Editing a nanobody against the transcriptional repressor rstR

Target, rstR from Pseudomonadota: MIKERIKELRSSRNLTQEDVANAMKIAKSTYIKYEKGTQSPQLETIEVMAKFYGVDISEFFDEKKPDLDLQLMSKLELINQLEKDEKESIILMIEGLIFRRQNINLSKRLA

Starting nanobody, numbered sequentially along the chain: QVQLQESGGGLVQPGGSLRLSCAASGTLFALSQMGWYRQAPGKERELVASINVRGEGIYAESVEGRFTISRDNVKNTLYLQMNSLKPEDTAMYYCRDFDGNSWGQGTQVTVSS

Structure prediction before any mutation:
Amino acid sequence: MIKERIKELRSSRNLTQEDVANAMKIAKSTYIKYEKGTQSPQLETIEVMAKFYGVDISEFFDEKKPDLDLQLMSKLELINQLEKDEKESIILMIEGLIFRRQNINLSKRLA
Amino acid sequence: QVQLQESGGGLVQPGGSLRLSCAASGTLFALSQMGWYRQAPGKERELVASINVRGEGIYAESVEGRFTISRDNVKNTLYLQMNSLKPEDTAMYYCRDFDGNSWGQGTQVTVSS
Repeated sequence: MIKERIKELRSSRNLTQEDVANAMKIAKSTYIKYEKGTQSPQLETIEVMAKFYGVDISEFFDEKKPDLDLQLMSKLELINQLEKDEKESIILMIEGLIFRRQNINLSKRLA
Repeated sequence: QVQLQESGGGLVQPGGSLRLSCAASGTLFALSQMGWYRQAPGKERELVASINVRGEGIYAESVEGRFTISRDNVKNTLYLQMNSLKPEDTAMYYCRDFDGNSWGQGTQVTVSS
């Protein structure tokens, strides 16, 4: 899982394994083990990778599907504390945003 | 599609400074991770500095503290400020767009007394 994310980030930027290893200041052989999954990088190493690529560290740990943002999950719990009319307003906002997203996706297919 | 043109190289004495520029034409410069490579005679091309889309730079150990990579997303230009230059820094310097897999043609930096 993490090995696939590591390889995907490098490949999408057309970088060699040596390029990334040098940027991380580690041996190429060690980096290759991370991509093969025969050795797991420590959290500190993952933080350097995240900085190198300019991505959030969560990109290395999150599953693609089904995937709910932990911040979003915590907001759902807070919503339960609202009054009924406030909850109804949130529901309408969500429905509107979903409708907007669907219209955007349709426009991409027609374009 | 994306074209990169380096400039700012030249002959400089040890301890001197140069500023390299890389003008990018085409789209998506602001969305690309960019970098500078160098190739000295008889050596392999090596990554010298990298800058991500957030503007954060990472440097090879040999240049850390002396070189600064930066980007101007309005002018679509990548920079490399090189201070305290050493003869070992003599090389052809190349700009690279990692996401687009594009290279510039290079600019020569020669550090010699």

All structures and binding outcomes here were predicted by computer, and none was measured.

The first design put glutamine in place of the binder's Phe98, in CDR3, and its affinity was estimated to be close to that of the starting nanobody. Phenylalanine had rested against the target's Arg13 and Leu15, with a backbone hydrogen bond to Asn14. Glutamine kept the Leu15 contact and bonded to the Arg13 backbone instead, while the binder shifted and its Gln33 changed partners. These exchanges apparently balanced out, and the edit was not kept.

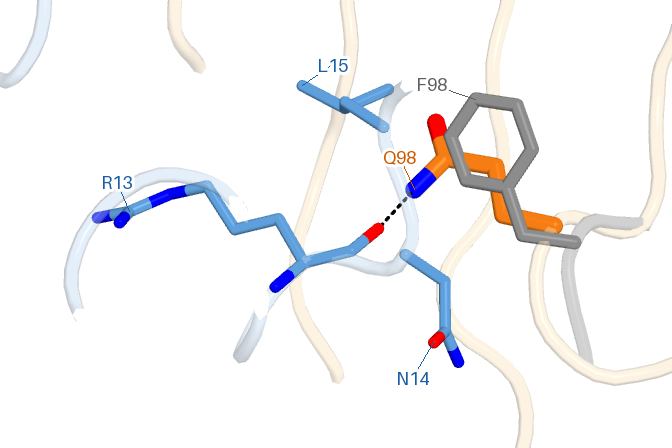
Glutamine (orange) in place of Phe98 (gray), beside the target's Arg13, Asn14 and Leu15 (blue). Only one of the repeated predictions is pictured each time, with dashes for its possible hydrogen bonds; the discussion ignores those that don't recur across predictions.

With arginine in place of Ser50, leucine in place of Ile58 and leucine in place of Asn101, the binder was predicted to engage the target far less strongly. The original residues had touched the target's Phe52, its Ala23, Lys51 and Phe52, and its Asn14, respectively. The variant could not be placed reliably and was dropped. A long, charged arginine may have crowded the target's Phe52, but no edit was tested alone.

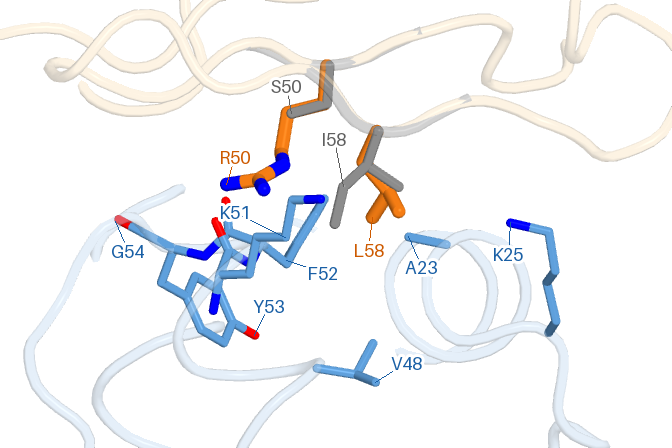
Arginine in place of Ser50 and leucine in place of Ile58, overlaid on the earlier pose near the target's Ala23, Lys51 and Phe52.

Following the introduction of lysine in place of Ser50, methionine in place of Glu56 and valine in place of Ile58, all in CDR2, modelled binding was much weaker. Again no dependable complex emerged, and the edits were discarded. Together they added positive charge and removed negative charge near the target's Lys51, which could have been unfavorable.

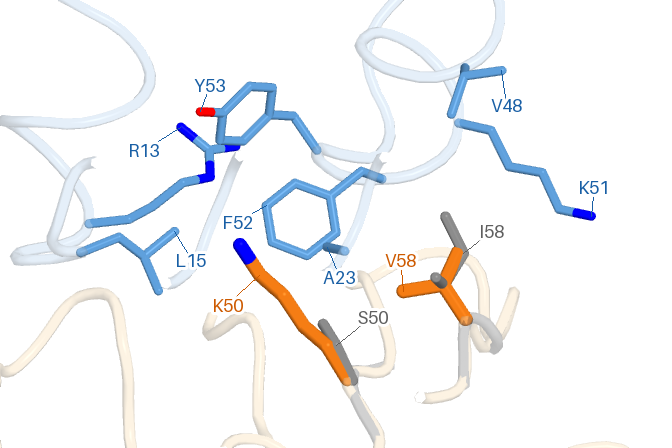
Lysine in place of Ser50 and valine in place of Ile58, overlaid on the earlier pose near the target's Ala23, Lys51 and Phe52.

Aspartate in place of the binder's Glu56 improved predicted binding. Both side chains lay against the target's Lys51, and the binder's Asn52 now also touched the target's Tyr53. Aspartate carries the same charge on a chain one carbon shorter, which may have let CDR2 settle more snugly. This became the best design so far.

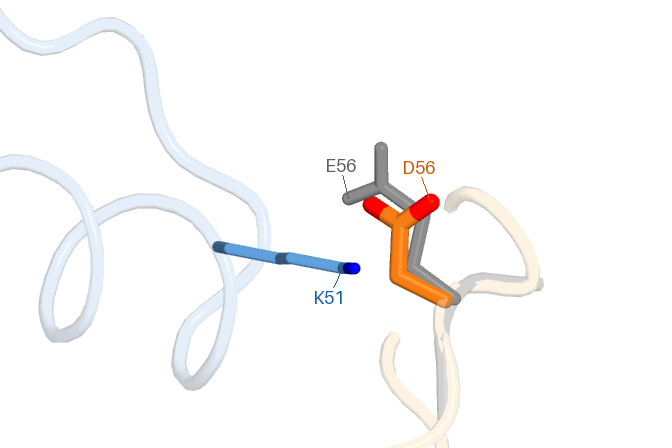
Aspartate in place of Glu56, beside the target's Lys51.

When tyrosine in place of Arg54 and serine in place of Phe98 were introduced, the prediction was much looser binding. Arginine had contacted the target's Gly54 and Val55 and bonded to the Gly54 backbone. In a shifted pose, tyrosine met the target's Glu77 and Leu78 instead, while the small serine only grazed its Arg13 and Asn14. The binder's Gln33 and Asn52 also lost hydrogen bonds. The new contacts seemingly could not repay these losses, and neither edit was retained.

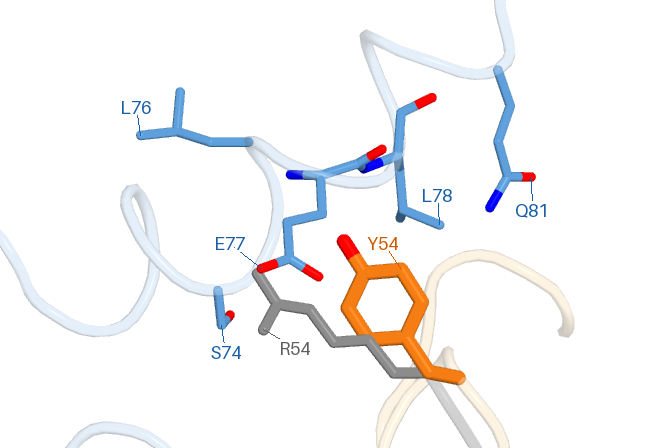
Tyrosine in place of Arg54, with the target's Glu77 and Leu78.

For histidine in place of Ser32, lysine in place of Arg54 and asparagine in place of Ile58, the computed verdict was improvement. Histidine, in CDR1, brushed the target's Lys75, where serine had lacked a steady partner. Lysine kept only the contact with the target's Gly54. Asparagine gave up the target's Lys51 but stayed against Ala23 and Phe52, adding a hydrogen bond to the Ala23 backbone that isoleucine's hydrocarbon side chain could not make. That bond may have helped, though the credit belonged to the group, and all three edits were carried forward.

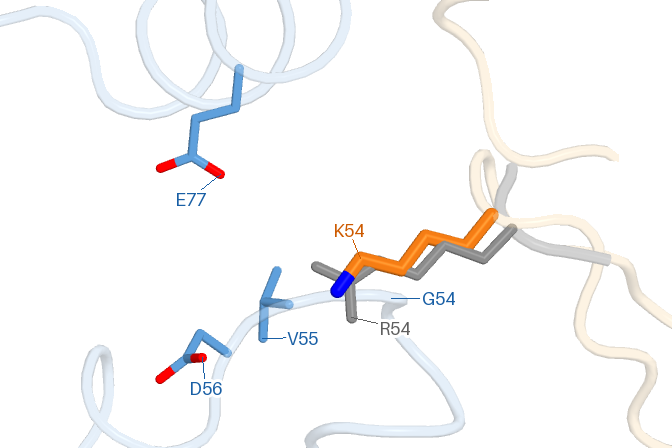
Lysine in place of Arg54, near the target's Gly54, Val55 and Asp56.

With valine in place of Gln33, in CDR1, affinity was estimated to be far lower than that of the best design so far. Glutamine had hydrogen-bonded to both the target's Arg13 and its Phe52 backbone, linking two separate stretches of the chain. Valine is shorter and has no polar tip, which probably explained why no convincing binding position was found. Glutamine stayed.

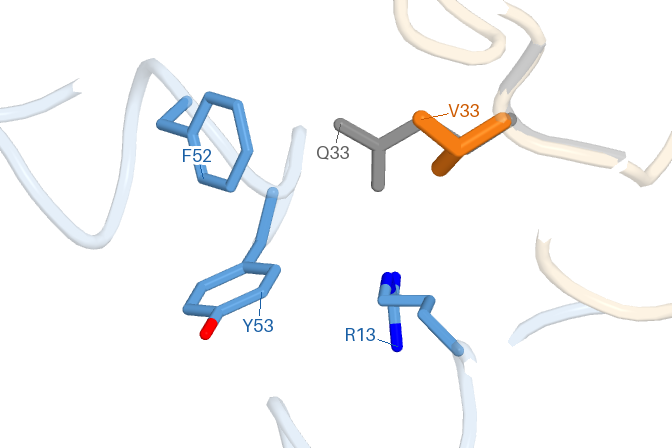
Valine in place of Gln33, overlaid on the earlier pose near the target's Arg13, Phe52 and Tyr53.

The design with asparagine in place of Lys54 and phenylalanine in place of Asn101 engaged the target much less strongly in the model. The shorter asparagine scarcely reached the target's Gly54. Phenylalanine spread the CDR3 contact from the target's Asn14 onto Ser12 and Arg13, but the binder's Phe98 lost its backbone bond to Asn14, and its Asn52 left the target's Tyr53. The wider contact may have come at the expense of a precise fit. Both edits were set aside.

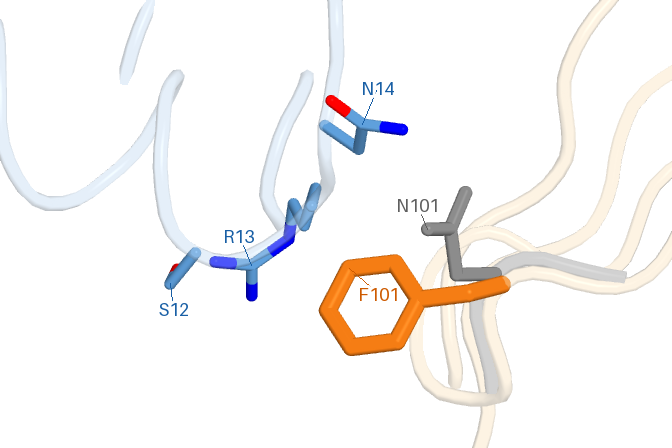
Phenylalanine in place of Asn101, beside the target's Ser12, Arg13 and Asn14.

After glutamine was put in place of Asn58 and histidine in place of Arg96, predicted binding fell sharply. Glutamine reproduced asparagine's contacts with the target's Ala23 and Phe52. Histidine, however, made no lasting contact, whereas the longer arginine had bonded to the target's Asn14 backbone. This made the CDR3 edit the likelier cause, without proving it, and neither was adopted.

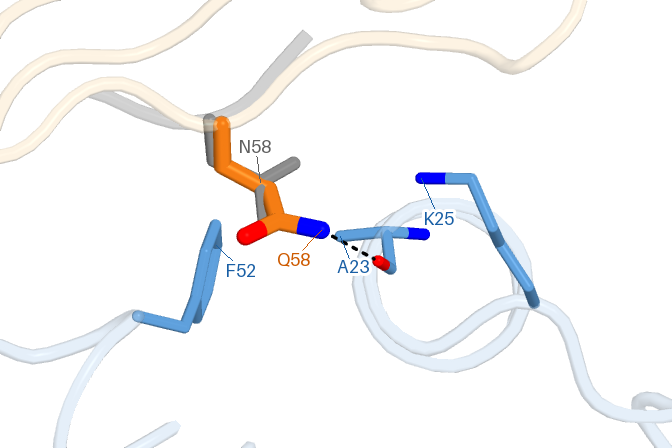
Glutamine in place of Asn58, near the target's Ala23, Lys25 and Phe52.

Glutamine in place of the binder's Tyr59, in CDR2, weakened predicted binding and was rejected. Both residues bonded to the target's Lys25 through their own backbone, so the contacts did not explain the decline.

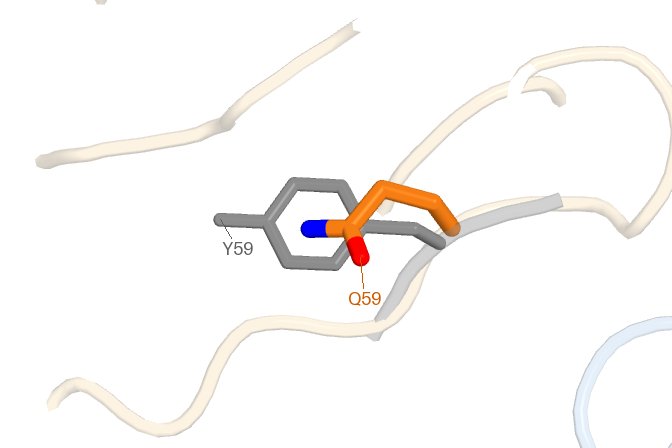
Glutamine in place of Tyr59, with no target residue close enough to be drawn.

When arginine was introduced in place of Tyr59, the expected result was far looser binding. No trustworthy complex was obtained in which to look for the bond to the target's Lys25. Since both replacements did worse, the aromatic ring may have supported the binder's own shape here. Tyrosine remained.

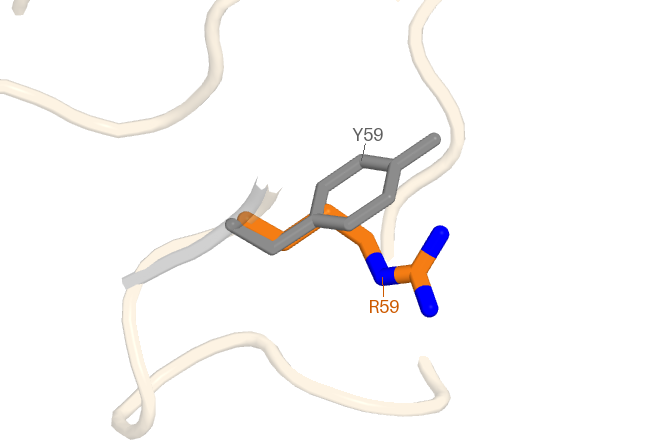
Arginine in place of Tyr59, overlaid on the earlier pose, with no target residue near enough to show.

For isoleucine in place of Gln33, the modelled verdict was severe impairment. Isoleucine leaned on the target's Arg13 and Tyr53 but made neither of glutamine's hydrogen bonds. Despite some new contacts elsewhere, the binder's Asn58 lost its bond to the target's Ala23, and its Tyr37 no longer lay against the target's Asp19. Like valine, isoleucine suggested that hydrophobic bulk could not substitute for a polar link here, and it was dropped.

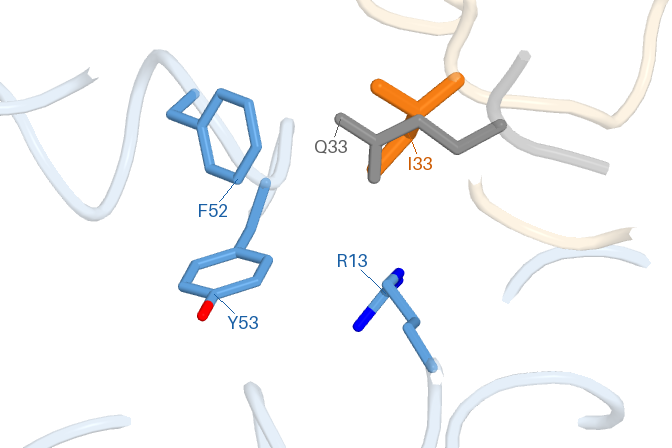
Isoleucine in place of Gln33, with the target's Arg13, Phe52 and Tyr53.

With serine in place of Ala30 and alanine in place of Met34, both in CDR1, estimated affinity was higher than that of the best design so far. Serine's hydroxyl offered a polar group that alanine lacked, and the position gained a hydrogen bond to the target's Gln102. Position 34 had no steady target contact before or after, so any effect was presumably indirect. The binder's Asn52 gained a bond to the target's Phe52 backbone and its Arg96 settled against the target's Asn14, although its Leu31 left the target's Leu78. Both edits were kept, their separate contributions unknown.

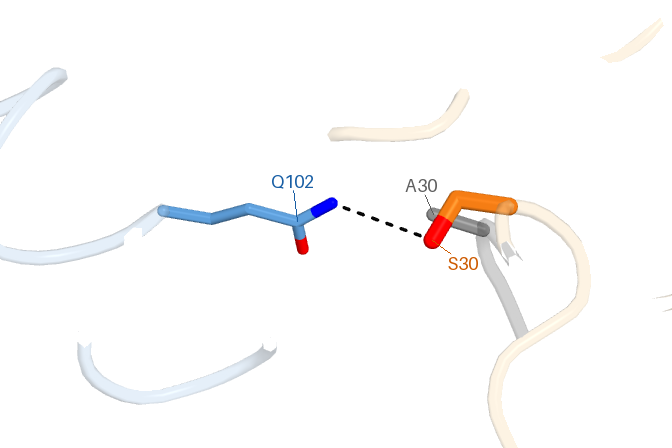
Serine in place of Ala30, beside the target's Gln102.

Carrying phenylalanine in place of Asn52 and tyrosine in place of Phe98, the binder was predicted to engage the target far less strongly. Asparagine had bonded to the backbone of the target's Lys51 and Phe52 while touching Tyr53 and Gly54. A phenyl ring cannot supply such bonds, though tyrosine's extra hydroxyl near the target's Arg13 and Leu15 might also have interfered. The complex was too uncertain to tell, and the pair was abandoned.

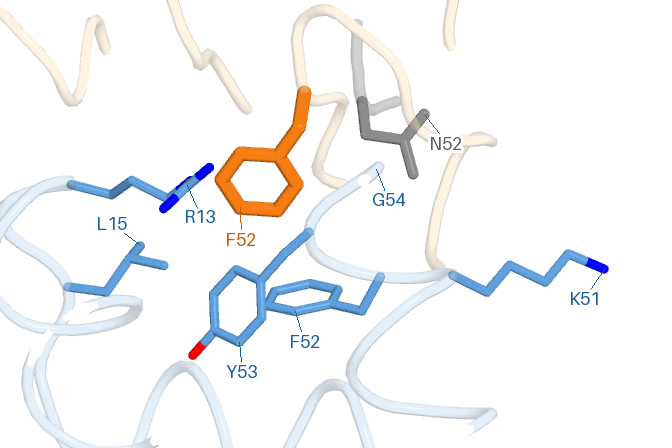
Phenylalanine in place of Asn52, near the target's Lys51, Phe52, Tyr53 and Gly54.

Following the introduction of arginine in place of Ser50, phenylalanine in place of Lys54 and glutamate in place of Asp99, computed binding was much weaker, with no credible pose. The original residues had lightly touched the target's Phe52, rested on its Gly54 and made a backbone bond to its Asn14, respectively. A long basic residue at binder position 50 had again accompanied a steep decline, though never on its own. None of the edits was kept.

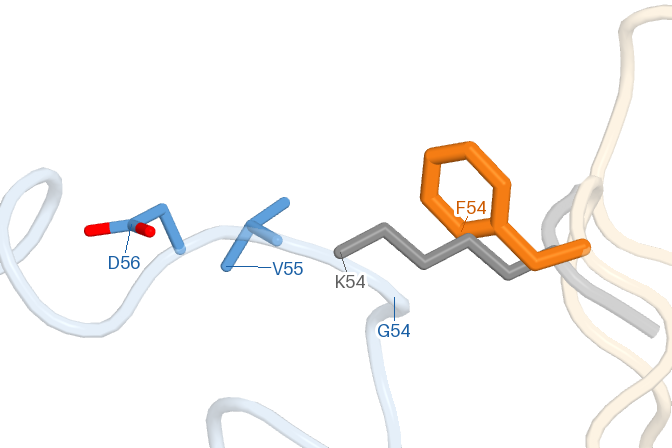
Phenylalanine in place of Lys54, overlaid on the earlier pose near the target's Gly54, Val55 and Asp56.

Tryptophan in place of the binder's Asp56 had little effect on predicted binding. Aspartate by now formed a salt bridge with the target's Lys51, and tryptophan lost it while still lying against that lysine. Its broad ring may have compensated by covering the lysine's hydrocarbon stem. Aspartate was retained.

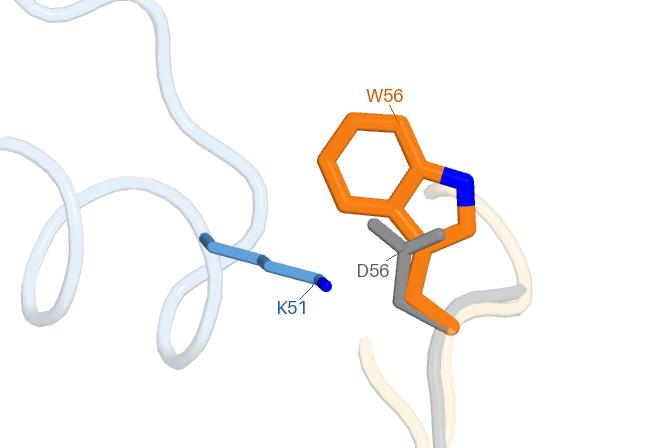
Tryptophan in place of Asp56, beside the target's Lys51.

The best design overall carried Ser30, His32, Ala34, Lys54, Asp56 and Asn58. It was predicted to bind far better than the starting nanobody, with a confidently modelled interface.

Final sequence: QVQLQESGGGLVQPGGSLRLSCAASGTLFSLHQAGWYRQAPGKERELVASINVKGDGNYAESVEGRFTISRDNVKNTLYLQMNSLKPEDTAMYYCRDFDGNSWGQGTQVTVSS

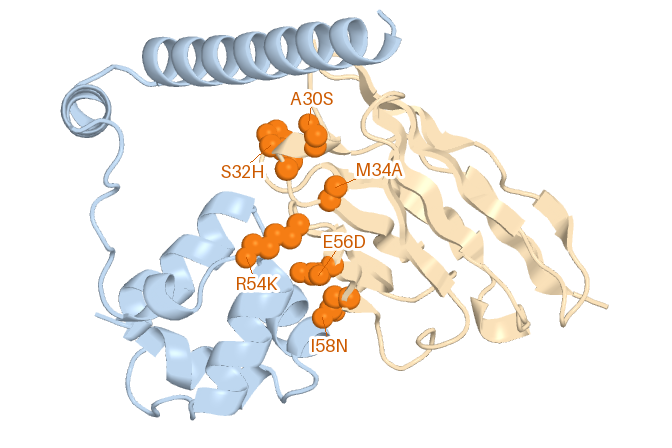
The final complex, with the target pale blue, the binder pale orange and the side chains that differ from the start as orange spheres.

Against this target, the predictions favored well-placed polar side chains, many bonding to its backbone. The clearest case was the binder's Gln33, linking the target's Arg13 and Phe52. The favored CDR2 had small amides at 52 and 58 for the target's Lys51, Phe52 and Ala23, lysine at 54 against its Gly54, tyrosine at 59, and aspartate at 56, where tryptophan did about as well. In CDR3, Arg96, Phe98, Asp99 and Asn101 gathered around the target's Asn14, with glutamine tolerated at 98. The binder's Ser30, Leu28 and Leu31 met the target's Gln102, Glu95 and Ile98, respectively, while the unedited framework residues Tyr37 and Glu64 paired with the target's Asp19 and Lys25.

The predictions argued most directly against valine or isoleucine at binder position 33 and against glutamine or arginine at 59. On the less certain evidence of combined edits, they also disfavored long basic residues at 50, aromatic rings at 52, 54 or 101, and the loss of Arg96.